Student: The target is an ArsR family transcriptional regulator from Burkholderiaceae.

Its sequence is: MKRTTYHGLAAAVPANLPDPLPEPAVSDLRLDAIFSALADPLRLTIVRRLLLESEAYDHPCSWFGFNRAKSSLTHHFKALREAGVIRQRQYGLERRSRVRTEDLDSRFPGLLQLVTAWDPPGNEQG

The starting minibinder is: SDEELAEQYRQLAREKARFERRMRRRARRSGGPSPSDEIVLRLFNRYMALIAEEMLRRLRARMAAA

Predicted starting complex, target first:
Amino acid sequence: MKRTTYHGLAAAVPANLPDPLPEPAVSDLRLDAIFSALADPLRLTIVRRLLLESEAYDHPCSWFGFNRAKSSLTHHFKALREAGVIRQRQYGLERRSRVRTEDLDSRFPGLLQLVTAWDPPGNEQG
Amino acid sequence: SDEELAEQYRQLAREKARFERRMRRRARRSGGPSPSDEIVLRLFNRYMALIAEEMLRRLRARMAAA
Repeated sequence: MKRTTYHGLAAAVPANLPDPLPEPAVSDLRLDAIFSALADPLRLTIVRRLLLESEAYDHPCSWFGFNRAKSSLTHHFKALREAGVIRQRQYGLERRSRVRTEDLDSRFPGLLQLVTAWDPPGNEQG
Repeated sequence: SDEELAEQYRQLAREKARFERRMRRRARRSGGPSPSDEIVLRLFNRYMALIAEEMLRRLRARMAAA
């Protein structure tokens, strides 16, 4: 299975990289949990934007420009992190997110290619 | 390898079948299928199709070399 090239892979690693927030170990990743996390139009959009449009190592919630309450968005990012799709780190008062590209490519070859090819549902707008 | 890819496909089919059984149980309790469960099934199906396409690509390459 070919690896998909993603915009953010070459971005410089921040100098003081905080430890990740709690997430599943690579060996504990489960495909049904990952698909359940991706089975929401907004969460699928979050992951696709990170894969296709990333310009940096990781991105805060504000980078996405969603027109939604922050508490609602926090729930969606937490669901993606707990399924193991994204990794989050706390930089002071700001939380940033990055797709676990290497881990997902290792465990589920082709999965991220499928995600980038997926057409978002028509009602994912904020 | 080709055998590893075929095993990945079979494993994915078994996981999909287990999810379908859970989905049917939930639908009975909740009075119908949930939209998110239907999306999960579509994701399973698309991933299985991706693997099947790769298996076919490898078969064509082998037959072209023969």

Tutor: All structures here, and all verdicts on whether binding rises, falls or holds, are computed rather than measured.

Student: Do you estimate that I39R, V40I and L41T improve, impair or maintain binding?

Tutor: They are predicted to impair it. On the binder's second helix, Arg39 adds a hydrogen bond to the backbone of target Ala39, and Ile40 reaches target Ser36 as well as Phe35. Binder Gln8 gains target Pro109, but binder Arg42 loses target Trp118. Position 41 has no lasting contact either way, though threonine may weaken the helix. The starting design remains the current lead.

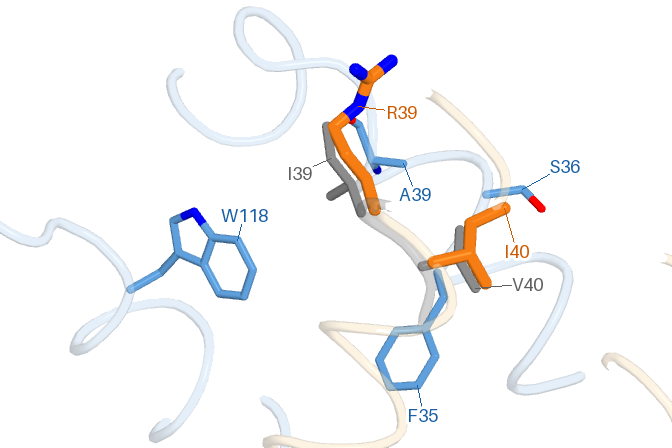
V40I and I39R near target Phe35, Ser36, Ala39 and Trp118, with old side chains gray, new ones orange and target residues blue. Here and below, any dashes link polar atoms that lie close in one sampled model; some don't hold up in repeat predictions, and the text doesn't count them.

Student: Sort the candidate with L12I, F44G and E54M: stronger binder, weaker binder or no change?

Tutor: A far weaker binder, by prediction, with no reliable placement on the target. In the current lead, binder Leu12 touches target Leu31, binder Phe44 lies against target Asp32 and Phe35, and binder Glu54 meets target Met1. Glycine removes an aromatic ring and loosens helices, so F44G is the likeliest cause.

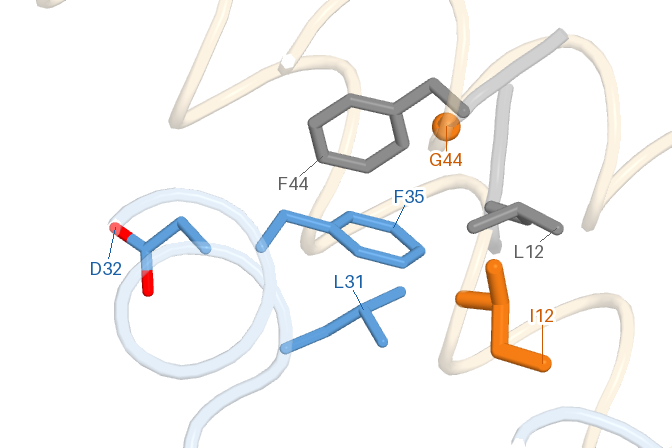
F44G and L12I with target Leu31, Asp32 and Phe35.

Student: After F44N, I51P and R58P, does the binder hold the target more or less avidly?

Tutor: Much less avidly, the prediction suggests, and again no trustworthy complex emerges. A small polar group replaces the ring covering target Phe35. Binder Ile51 only grazes target Met1 and binder Arg58 has no stable partner, but prolines there probably disrupt the second helix.

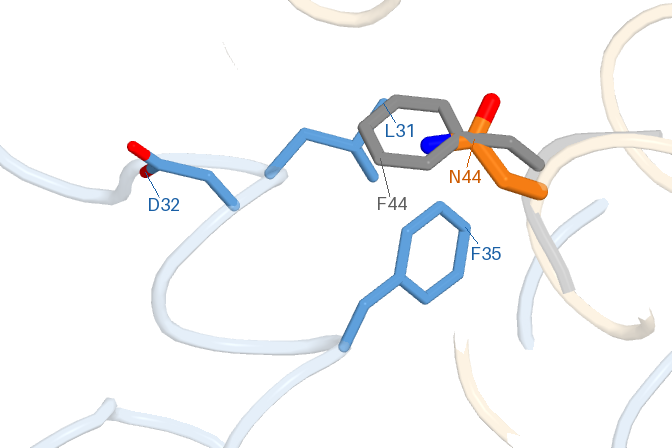
F44N with target Leu31, Asp32 and Phe35.

Student: Rate Q8Y, V40Y and Y47M: helps, hurts or neutral?

Tutor: The set hurts predicted binding badly. Binder Tyr47 nestles among target Leu31, Phe35, Leu111, Leu114 and the Phe108 to Gly110 loop, hydrogen bonding to the backbone of Phe108 and Pro109. Methionine cannot replace that hydroxyl and retains only Phe35 and Leu114. Binder Tyr8 gains target Leu31 and Phe108, and binder Tyr40 adds target Ser36 and Ala39, but these apparently cannot compensate.

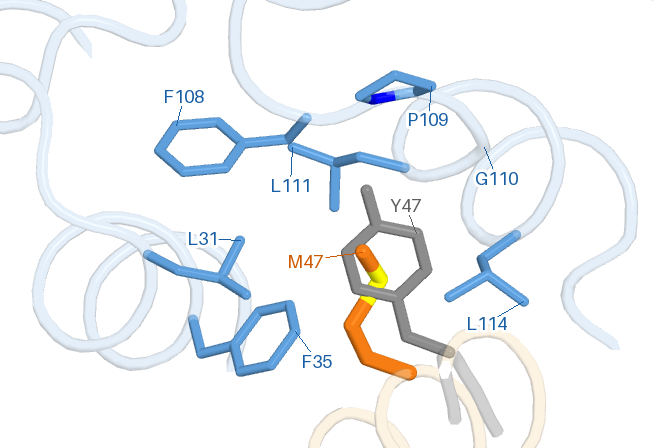
Y47M with target Leu31, Phe35, Phe108 through Leu111, and Leu114.

Student: Is binding preserved with E15D, L43P and Y47F?

Tutor: No, it is predicted to fall sharply, leaving the binder's position uncertain. Binder Glu15 only brushes target Leu31, but binder Leu43 sits against target Phe35, Leu38 and Trp118. Proline there likely sacrifices that fit and bends the helix, while Phe47 lacks the hydroxyl that bonds to the target loop. Either could be responsible.

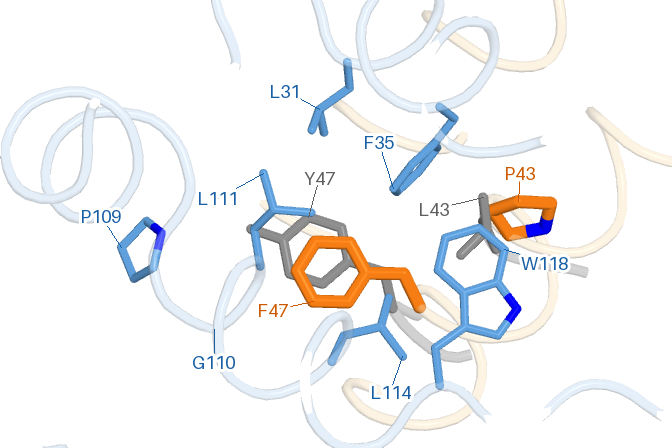
Y47F and L43P with target Leu31, Phe35, Pro109, Leu114 and Trp118.

Student: What is your estimate for L12Y, R42G and E54K?

Tutor: They likely impair binding, going by the prediction. Binder Tyr12 keeps target Leu31, adds Phe108 and hydrogen bonds to the backbone of Arg107. However, the binder shifts, its Gly42 loses target Trp118, and its Lys54 loses target Met1. Those losses, or glycine's flexibility, may outweigh the new bond.

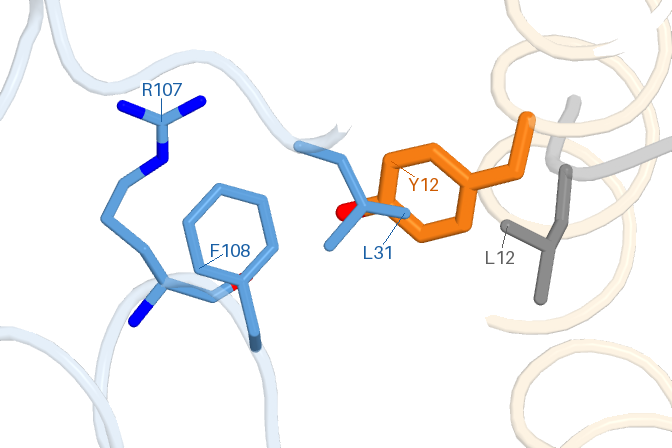
L12Y with target Leu31, Arg107 and Phe108.

Student: Which bin suits V40A, R42A and M48L: stronger, weaker or unchanged?

Tutor: About unchanged in predicted binding, so the current lead stays. Binder Ala40 still reaches target Phe35, binder Ala42 still reaches target Trp118, and position 48 has no consistent contact before or after. A small, helix-friendly side chain seems sufficient at 40 and 42.

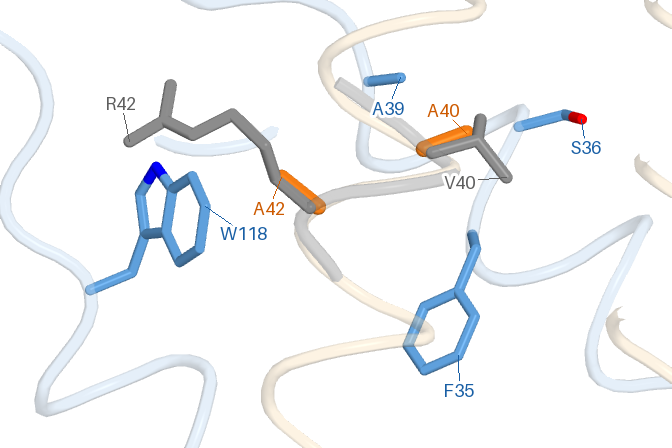
V40A and R42A with target Phe35, Ser36, Ala39 and Trp118.

Student: After S36H, I39R and R42A, is binding more or less avid?

Tutor: More avid, as modelled, and this candidate becomes the current lead. Binder Ser36 hardly reaches target Ala39, whereas His36 rests on the target's own Ser36 and hydrogen bonds to it. Binder Arg39 keeps target Ala39, bonds to its backbone and extends to Pro41, while binder Ala42 only skims target Trp118. Polar side chains plausibly suit the exposed end of this target helix. Still, I39R also appears in a losing candidate, so the credit goes to the combination.

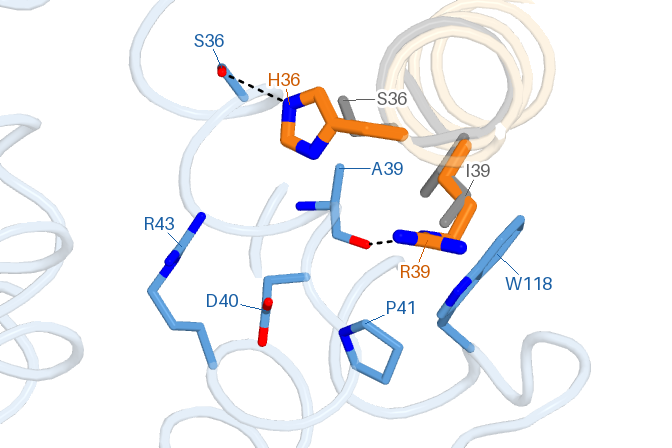
I39R and S36H with target Ser36, Ala39, Asp40 and Pro41.

Student: How do R46I, I51L and R58I rate against that lead?

Tutor: They hurt computed binding. Binder Ile46 touches target Leu114 and Trp118, just as arginine does. Binder Leu51 trades target Met1 for a glancing contact with Pro109, and position 58 loses its faint touch on Met1. Weaker coverage of the target's N-terminus may explain the decline.

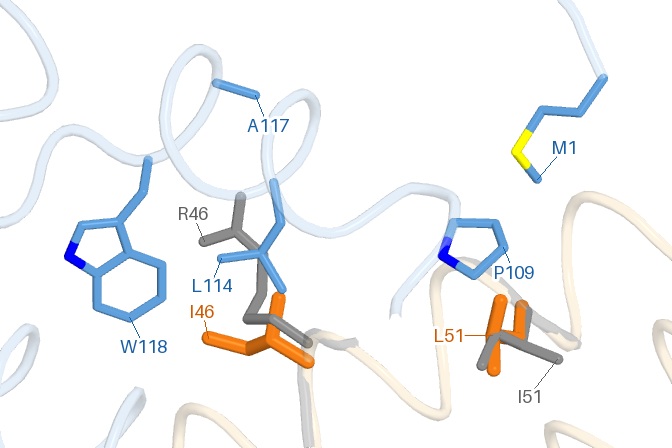
R46I and I51L with target Met1, Pro109, Leu114 and Trp118.

Student: Does binding survive Q8V, V40I and L50H?

Tutor: It is predicted to be greatly reduced. Binder Val8 settles against target Pro109, and binder Ile40 adds target Ser36. But binder Leu50 gives up target Met1 and Leu114, with histidine meeting Gly110 instead, and binder Ile51 also loses Met1. A polar ring probably suits that greasy patch poorly, though extra bulk at 40 may contribute.

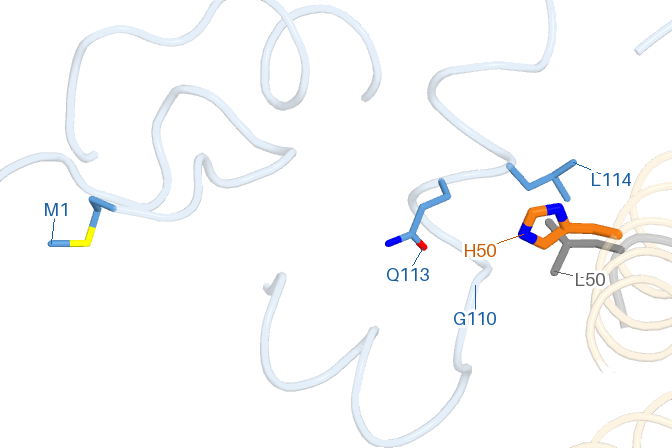
L50H with target Met1, Gly110, Gln113 and Leu114.

Student: Would A42L, R46F and E54Q improve, impair or maintain binding?

Tutor: They are expected to impair it. Binder Leu42 makes fuller contact with target Trp118, binder Phe46 keeps target Leu114 and Trp118, and binder Gln54 keeps target Met1. These contacts don't explain the drop.

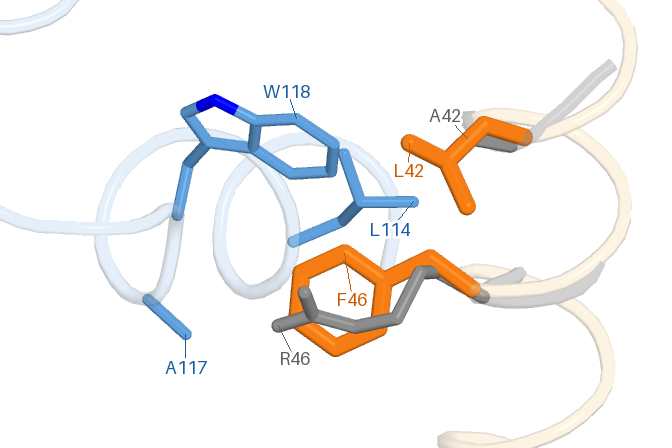
R46F and A42L with target Leu114, Ala117 and Trp118.

Student: Where do you sort Q8N, E15A and L50P?

Tutor: Among the predicted weaker binders. Binder positions 8 and 15 lose their light touches on target Pro109 and Leu31, respectively. Binder Pro50 lets go of target Met1 and Leu114, and neighboring Ile51 again loses Met1. As with histidine, removing the leucine seems to uncover that patch, and proline may also distort the helix.

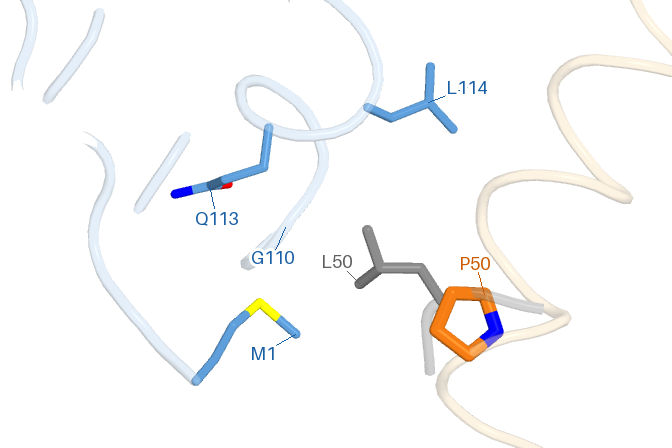
L50P with target Met1, Gly110, Gln113 and Leu114.

Student: With L12A, E15S and R46A, does it bind more or less avidly?

Tutor: More avidly, according to the prediction, making this the current lead. On the binder's first helix, Ala12 grazes target Leu31 as leucine does, Ser15 swaps a faint Leu31 contact for a hydrogen bond to the backbone of target Asp32, and Gln8 gains one to the backbone of target Arg107. Binder Ala46 retains target Leu114 and Trp118, although binder His36 loses its earlier bond to target Ser36. Smaller side chains may let the helices seat closer, but no substitution is tested alone.

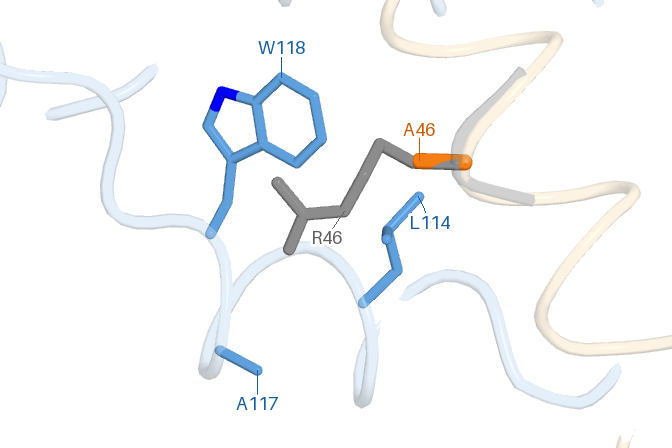
R46A with target Leu114, Ala117 and Trp118.

Student: Are M23R, H36E and V40Y helpful, harmful or neutral?

Tutor: Very harmful to modelled binding. In the current lead, binder His36 bonds to the backbone of target Ser36. Glutamate instead forms a salt bridge with target Arg43, but sits near the similarly charged Asp40. Binder Tyr40 spreads from target Phe35 onto Asp32 and Ser36, while binder Ser15 loses its bond, and binder Gln8 and Leu43 lose target Pro109 and Ala39, respectively. Position 23 stays out of the interface. Charge repulsion and a wedging tyrosine are both plausible causes.

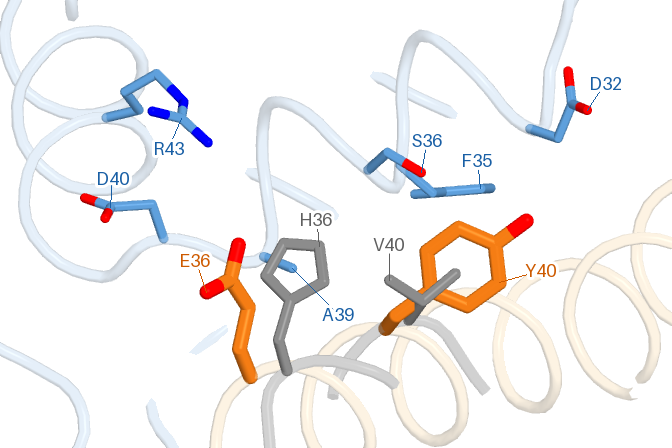
H36E and V40Y with target Asp32, Phe35, Ser36, Asp40 and Arg43.

Student: Is binding preserved in the L5S, R22K and I51W candidate?

Tutor: Yes, essentially preserved in the prediction, and the current lead stands. Binder Lys22 keeps arginine's salt bridge to target Asp32 without its close approach to the positive Arg30. Binder Trp51 moves from target Met1 to Pro109, binder Ser5 loses a marginal Met1 contact, and binder Gln8 loses its bond to target Arg107. The gains and losses may cancel.

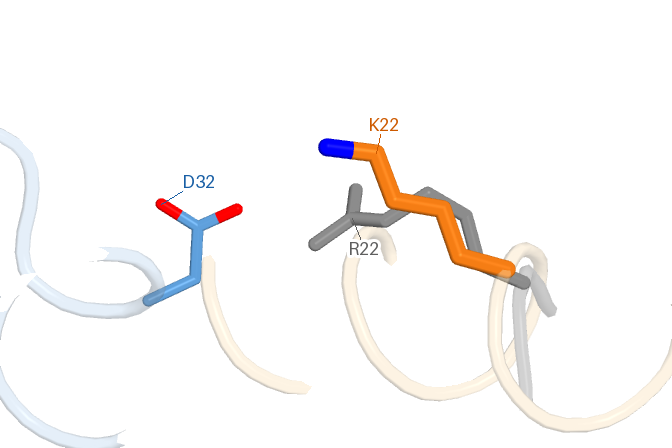
R22K with target Asp32.

Student: What do you estimate for R18W, R39D and A46W?

Tutor: Impaired binding is the prediction. Binder Trp18 removes a positive charge near target Arg30 but makes little contact. Binder Asp39 loses target Pro41 and the backbone bond to Ala39, which its carboxylate cannot donate. Binder Trp46 adds target Ala117, yet binder Arg22 loses its salt bridge and binder Ala42 loses target Trp118, perhaps because the large ring props the surfaces apart.

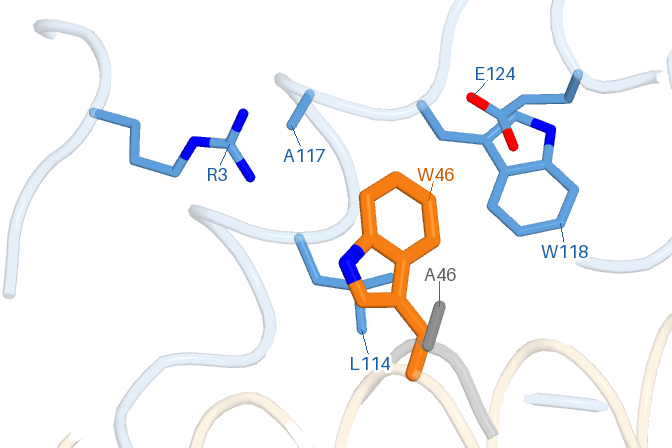
A46W with target Leu114, Ala117 and Trp118.

Student: Which candidate is best overall?

Tutor: The one combining S36H, I39R and R42A with L12A, E15S and R46A. It is predicted to bind far better than the start, with a confidently modelled interface.

Its sequence is: SDEELAEQYRQAARSKARFERRMRRRARRSGGPSPHDERVLALFNAYMALIAEEMLRRLRARMAAA

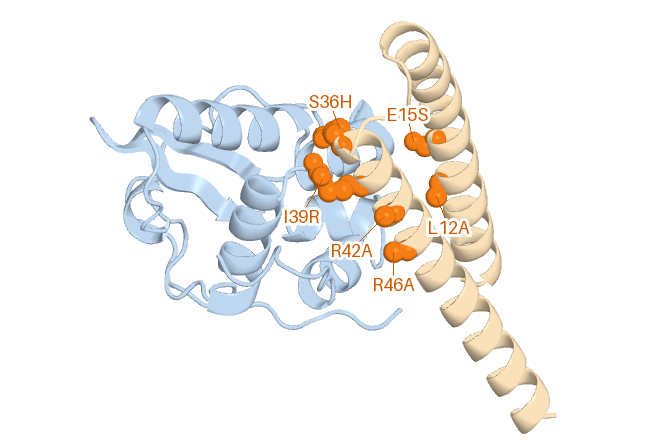
The final complex, with the target pale blue, the binder pale orange and side chains that differ from the start as orange spheres.

Student: So what does this target want from a binder?

Tutor: The predictions favor a hydrophobic core on the binder's second helix: leucine at 43 and phenylalanine at 44 around target Phe35, tyrosine at 47 bonding to the backbone of target Phe108 and Pro109, and leucine at 50 against target Met1 and Leu114. Beside that core they favor compact residues, with valine or alanine at 40 and alanine at 12, 42 and 46.

At the rim, they favor hydrogen bonds to the target backbone from binder Gln8, Ser15, His36 and Arg39, plus arginine or lysine at 22 facing target Asp32.

Because substitutions come in groups, individual preferences are inferences. The predictions argue against proline or glycine in the second helix, removing the rings at 44 or 47, a polar residue at 50, acids at 36 or 39, and larger hydrophobic residues at 40, 42 or 46, even when they add contacts.